Student: The target is a DnaJ domain-containing protein from bacteria, perhaps only one domain of it: MHTVKLNGKEIKLFRDEVASHQKLAELIRKAERKCLRQLNLEDSATKAEIKARFKDLVKRHHPDLNRGDRRSEDKLREVIQAYNYLKQAGLV
The binder is a nanobody of 114 residues, which starts as: QVQLQESGGGLVQAGGSLRLSCAASGSVSISYAAGWYRQAPGKQREFVAISVGEFADYAGSVKGRFTISRDNAKNTVYLQMNSLEPEDTAVYYCNVGSRGRNYWGQGTQVTVSA

This is the structural model for those sequences.
Amino acid sequence: MHTVKLNGKEIKLFRDEVASHQKLAELIRKAERKCLRQLNLEDSATKAEIKARFKDLVKRHHPDLNRGDRRSEDKLREVIQAYNYLKQAGLV
Amino acid sequence: QVQLQESGGGLVQAGGSLRLSCAASGSVSISYAAGWYRQAPGKQREFVAISVGEFADYAGSVKGRFTISRDNAKNTVYLQMNSLEPEDTAVYYCNVGSRGRNYWGQGTQVTVSA
């Protein structure tokens, strides 16, 4: 249980437990921007735009169209990893 | 039910190495943010390491000696601890952020003898 009642108040532990919450926020922002750039998107991208771009990039780099192309395989992996991060972060 | 399980702690001589593991289960994913904290007897819990996406950061006292890593297929986060010192003796806790929630493990004891 990471939400704990103390004196009638709920306490969120993740952000409050990090020794430098400014540093954590900086890392989160860097990771989000990197993932959006890996999908060729701006920081203002909506959930719908992220989903649409993901589907397009998966099609472009699909093995059936790029057999034996190691760069396409690496790009596809990168795209999937970026999308999964954004999903876990609640941005899609 | 247990959602984070730490393992790999133990007794080690100074200069030695240990690898801690934190396996997440259920709907908890280590893919967003995962980290390690420690608490020595009589001291406040302190930050050790964090991984956010492809980025990592460390407390100054462990930088260069400890490495955080992840295995997404096993849904597990690791802390490789090298060149251990007696001052590293503590209970080590895994912390995972997933879908707006925080999860903590119960901790694993690391004891470094002189």
What does the target offer a binder?

Tutor: J domains are best known for stimulating Hsp70 chaperones. The site here is mostly two helical stretches, D16 to Q38 and E78 to A89, with a strand from L6 to L13 beside them. Greasy residues such as L24, L27 and I28 sit among lysines (K23, K30, K34), acids (D16, E17) and glutamines (Q38, Q81, Q88). Numbering simply runs along each chain as shown.

Student: How do we know what a mutation does?

Tutor: Only by calculation: the structures are modelled, and each effect on binding is read from a computed interface score, with no experiment behind it. Each step mutates the template, our name for the best design so far. For the starting design, the model finds no placement on the target that it trusts.

Student: The first step is A33G+S98L, in CDR1 and CDR3. Does it hurt or help the binder's predicted binding?

Tutor: With no trusted placement, neither old residue has a known contact. The pair is predicted to hurt, so the template stays. There is still no reliable pose, so the contacts can't explain why.

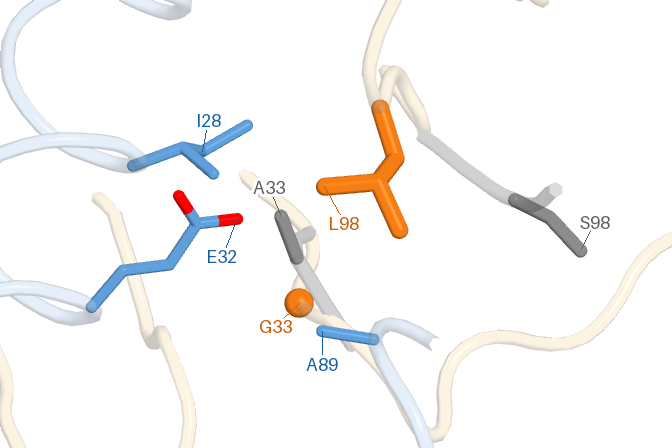
A33G and S98L, with the old side chains gray, the new ones orange and target residues I28, E32 and A89 blue; the old binder is laid onto the new pose. Only one of the repeated predictions is pictured each time, with dashes for its possible hydrogen bonds; the text follows the consensus of the predictions, so the two can differ.

Student: Next is F55R+S98I, in CDR2 and CDR3. Tighter, looser or the same?

Tutor: The old contacts are again unknown. The prediction is looser, and the template is kept. No dependable pose appears, so any reason would be a guess.

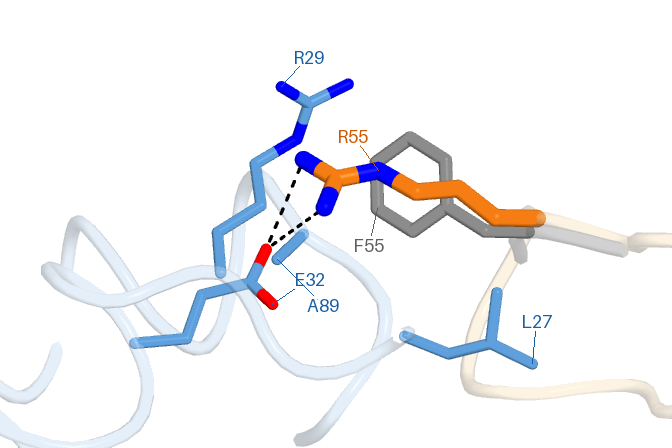
F55R, with target residues L27, R29, E32 and A89; the old binder is laid onto the new pose.

Student: Now G97K alone, in CDR3. Is the binder expected to attach better than before?

Tutor: G97 has no side chain to offer and no trusted contact. Yes, the modelled binder attaches better, and K97 joins the template. The model now settles on a pose in which K97 forms a salt bridge with the target's E17. Opposite charges attract, which probably helps to fix the loop there.

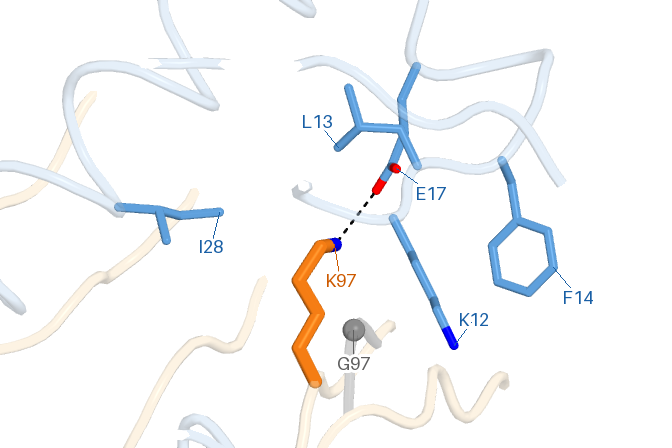
G97K, with target residues K12, L13, F14, E17 and I28.

Student: With K97 in place, the step is N95V+N102Q. N102 rests against the target's F14, and N95 just reaches it. Could this cost the binder some grip?

Tutor: Yes, the predicted grip loosens, and neither mutation is kept. The trusted pose is gone, so there are no new contacts to read, and the two changes can't be told apart.

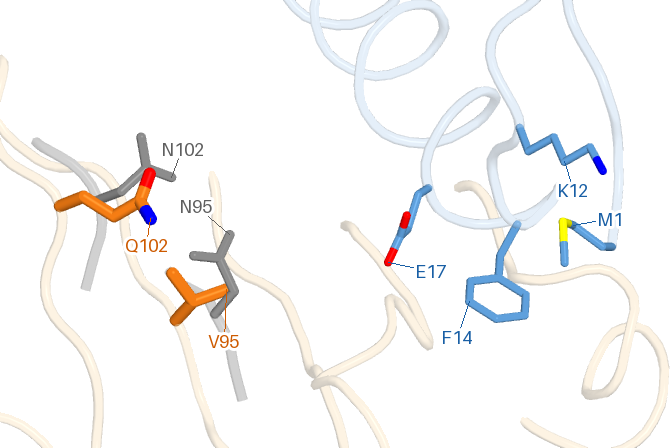
N95V and N102Q, with target residues M1, K12, F14 and E17.

Student: What about N102S alone? Would binding differ from the template's?

Tutor: N102 still leans on F14. Essentially no difference is predicted, so N102 stays. S102 has no lasting contact with the target, which suggests that the touch on F14 was worth little.

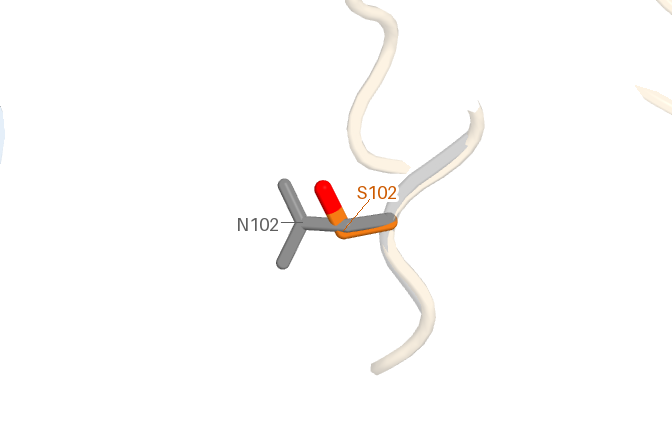
N102S, with the old binder laid onto the new pose; no target residue is close enough to be drawn.

Student: Then D57Y+N102H. Help or harm?

Tutor: D57, in CDR2, makes slight contact with the target's K23 and L27, while N102 has its F14 contact. The computed effect is harm, and the template is unchanged. The pose is no longer reliable. Losing an acid near K23 may matter, but the histidine came along with it, so the blame can't be assigned.

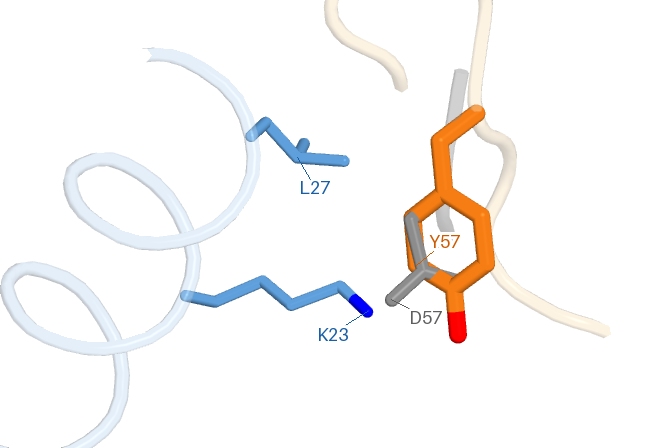
D57Y, with target residues K23 and L27.

Student: K97L removes the lysine that pairs with E17. Tighter, looser or the same?

Tutor: The same, by prediction, and the template keeps K97. The binder shifts, and L97 packs against the target's I11. S31 gains a hydrogen bond to Q88 and W104 a contact with E17, while Y32 loses its hydrogen bond to E32, S98 its bond to Q88 and F55 its contact with L27. Greasy contact plausibly makes up for the lost charge pair.

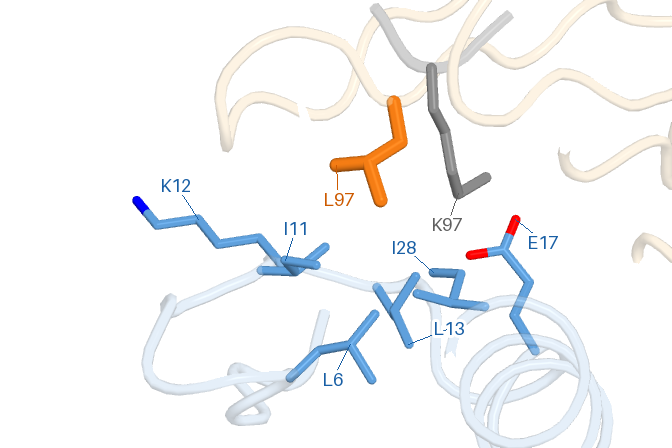
K97L, with target residues L6, I11, K12, L13, E17 and I28.

Student: Next, S98G+N102V. S98 hydrogen-bonds to the target's Q88, and N102 sits on F14. Does the binder attach better afterwards?

Tutor: No, about as before in the model, so neither is adopted. G98 only grazes Q88, and V102 only grazes I11. The S98 hydrogen bond seems to add little, though a small gain from one mutation could hide a small loss from the other.

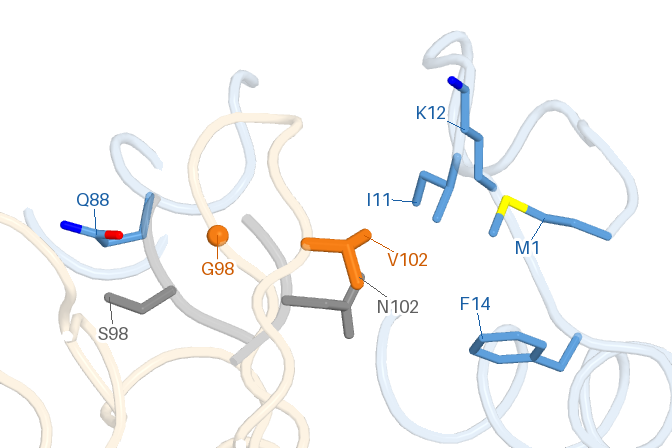
S98G and N102V, with target residues M1, I11, K12, F14 and Q88.

Student: F55Y+S98I: could that weaken the grip? F55 packs on L27, K30 and A31.

Tutor: No, the grip is expected to stay as it was, and the template stands. Y55 packs on the same three residues, while I98 has only a faint contact with Q88 in place of the S98 hydrogen bond. The pose moves, costing Y32 its hydrogen bonds to E32 and Y85 and E54 its contact with K34. Tyrosine keeps the aromatic ring, which may be why position 55 tolerates it.

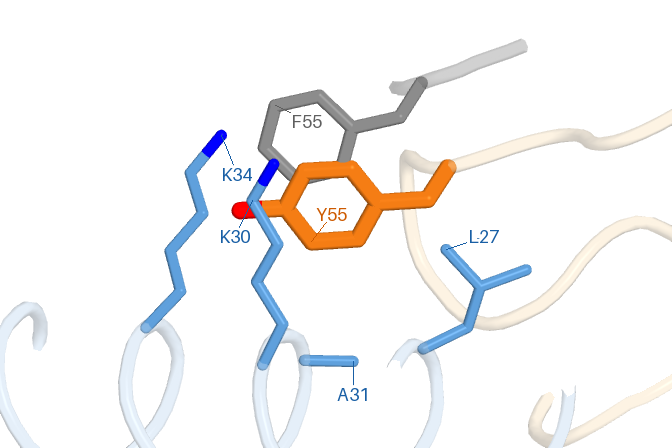
F55Y, with target residues L27, K30, A31 and K34.

Student: Now I50L+G53Y, both in CDR2. Would this binder bind any differently from the template?

Tutor: I50 packs on the target's L24, and G53 just brushes A31 and Y85. Yes, far more strongly, according to the prediction, and both mutations enter the template. Y53 packs on A31, K34, C35, Q38, Q81 and Y85 and hydrogen-bonds to Q38 and Q81. L50 reaches K23 and L27 as well as L24. The pose shifts too: Y37 now hydrogen-bonds to S20, and F47 packs on S20 and K23, while the F55 contact with L27 and the S98 bond to Q88 go. Y53 gains the most contact, and a ring with a polar end suits this mixed patch, but the step doesn't separate the two.

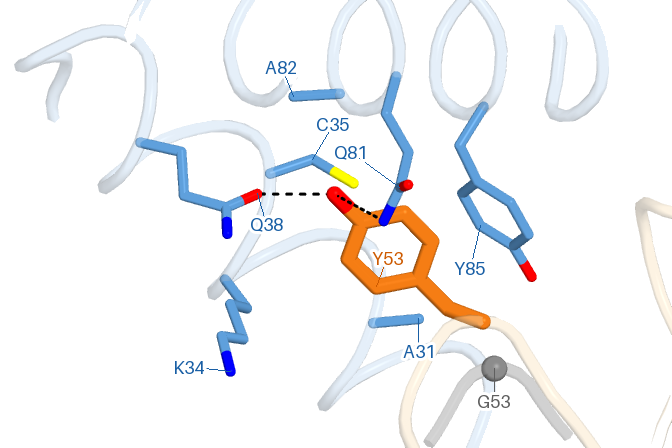
G53Y, with target residues A31, K34, C35, Q38, Q81, A82 and Y85.

Student: On that template comes Y32R+L50F. Y32 packs on I28, Y85, Q88 and A89, and its backbone hydrogen-bonds to Y85. Hurt or help?

Tutor: It hurts, and the predicted loss is large, so Y32 and L50 remain. R32 gains a salt bridge with the target's E32 but loses I28 and the backbone bond. F50 touches the same residues as L50, though Y37 loses its bond to S20 and D57 its salt bridge with K23. One new charge pair apparently doesn't repay those losses.

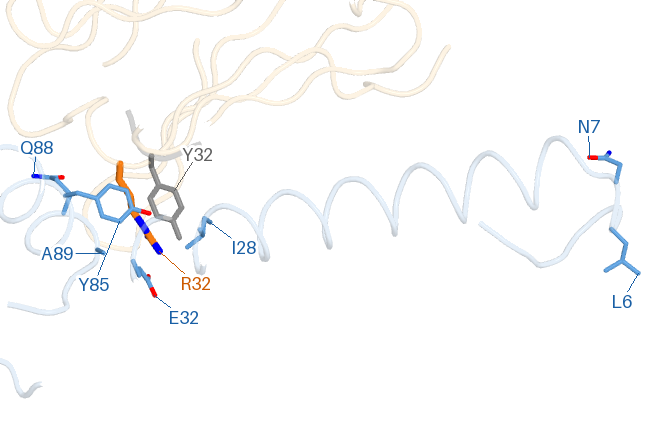
Y32R, with target residues L6, N7, I28, E32, Y85, Q88 and A89.

Student: S31I+Y53E: tighter, looser or the same?

Tutor: S31 lightly touches Y85 and Q88, and Y53 has the broad contacts we just saw. Much looser, the model says, and the template holds. E53 forms a salt bridge with K34 but keeps packing only on A31 and Y85, and I31 has no lasting contact. The lost aromatic surface is a likely cause, though S31I may contribute.

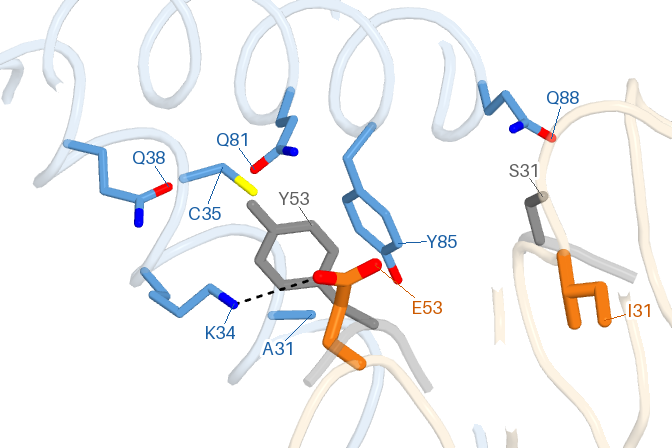
S31I and Y53E, with target residues A31, K34, C35, Q38, Q81, Y85 and Q88.

Student: Back in CDR3, G100T+N102S. G100 has no stable contact, and N102 now only grazes I11. Is the binder predicted to attach better?

Tutor: Yes, it attaches better, and both become part of the template. S102 hydrogen-bonds to the target's E17, and T100 lightly touches I11. Elsewhere, E54 gains a hydrogen bond to Q38 and R99 packs on A89, while D57 loses its salt bridge with K23. The bond to E17 may help, but N102S alone changed nothing on an earlier template, so the credit stays shared.

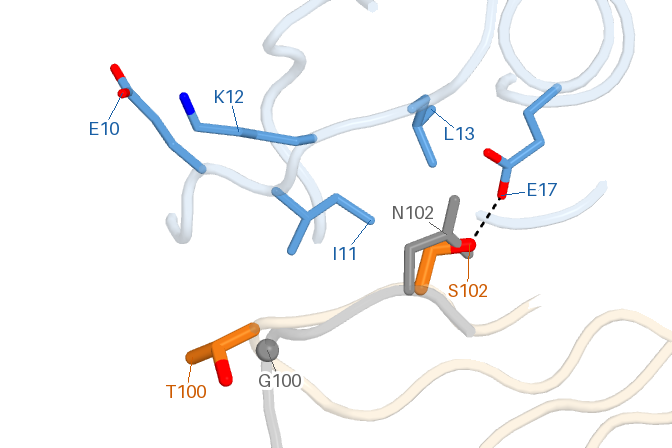
G100T and N102S, with target residues E10, I11, K12, L13 and E17.

Student: Y32S+F55Y: any loss of grip? Y32 has kept its contacts, and F55 packs on L27, K30, A31 and K34.

Tutor: Yes, the computed grip loosens greatly, and both old residues stay. S32 barely reaches Y85, Q88 and A89, and its backbone bond to Y85 is gone. Y55 loses only L27. The missing ring at 32 is the likelier cause, since F55Y was tolerated earlier, but that was in other company.

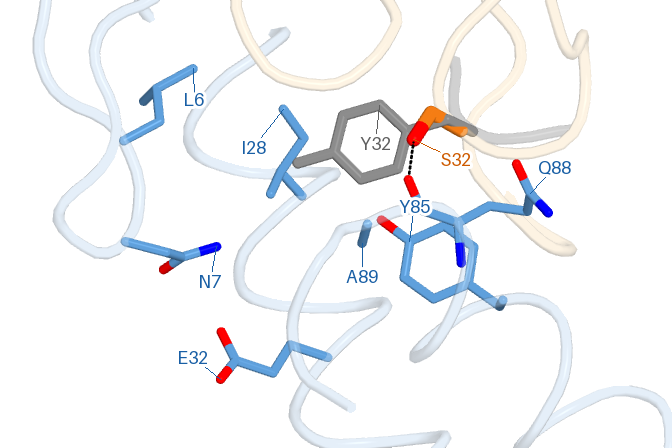
Y32S, with target residues L6, N7, I28, E32, Y85, Q88 and A89.

Student: A33F puts a large ring where a small alanine lightly touches L24 and I28. Any different from the template?

Tutor: Yes, binding is predicted to be weaker, so A33 stays. F33 does pack on L24, but Y37 loses its hydrogen bond to S20, and F47 its contacts with S20 and K23. The added bulk probably disturbs these neighbours.

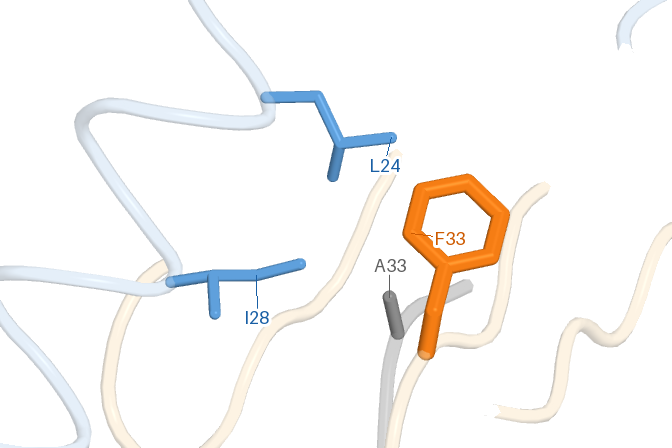
A33F, with target residues L24 and I28.

Student: And S31L+A56T? S31 lightly touches Y85 and Q88, and A56 lightly touches L27.

Tutor: Neither help nor harm is expected, and the template is unchanged. L31 packs on Q88, and T56 touches L27 as lightly as before. Y53 gains a hydrogen bond to the backbone of A82, but F47 loses S20 and K23. These gains and losses may roughly cancel.

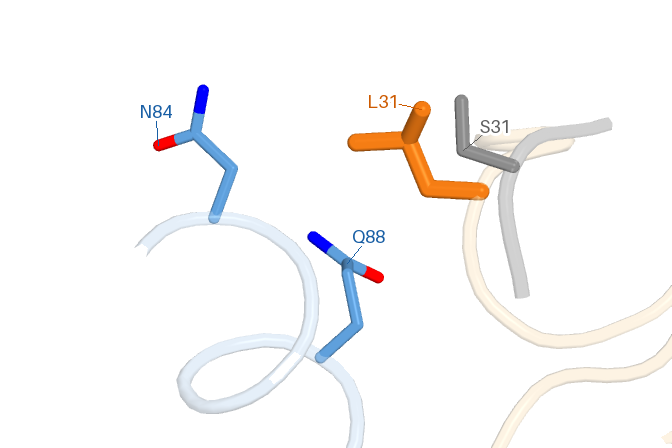
S31L, with target residues N84 and Q88.

Student: So which design is the best overall?

Tutor: The one carrying G97K, I50L, G53Y, G100T and N102S, predicted to bind far more strongly than the start: QVQLQESGGGLVQAGGSLRLSCAASGSVSISYAAGWYRQAPGKQREFVALSVYEFADYAGSVKGRFTISRDNAKNTVYLQMNSLEPEDTAVYYCNVKSRTRSYWGQGTQVTVSA

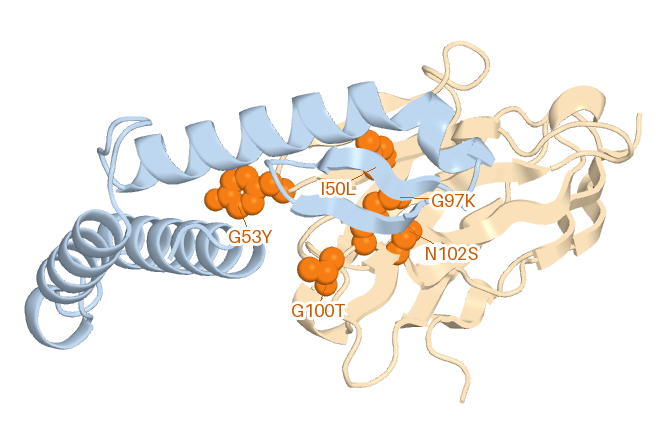
The whole final complex, with the target pale blue, the binder pale orange and the side chains that differ from the start shown as orange spheres.

Student: What, then, does this target want from a binder?

Tutor: The predictions favor aromatic residues in the groove between the helices. Y53 covers A31, C35, Q38, Q81, A82 and Y85, and Y32 covers I28, Y85, Q88 and A89. Replacing either with a charged residue, or Y32 with serine, went with a large loss, though always alongside a second mutation. Position 55 wants a ring on L27, K30, A31 and K34, with F the safer choice, and position 50 a greasy side chain such as L on L24 and L27.

Around that core, charge and polarity should match. E54 pairs with K34, R45 with D16 and K97 with E17, while S102 hydrogen-bonds to E17. K97 clearly beat glycine, but leucine did as well on an earlier template, so charge isn't the only answer there. Position 102 accepted N, S or V, while Q and H appeared only in losing pairs.

What to avoid is trading broad aromatic contact for a single salt bridge, or crowding position 33, where a small residue lets Y37 and F47 keep their hold on S20. Positions 31 and 98 look more forgiving, so they matter less than the CDR2 core.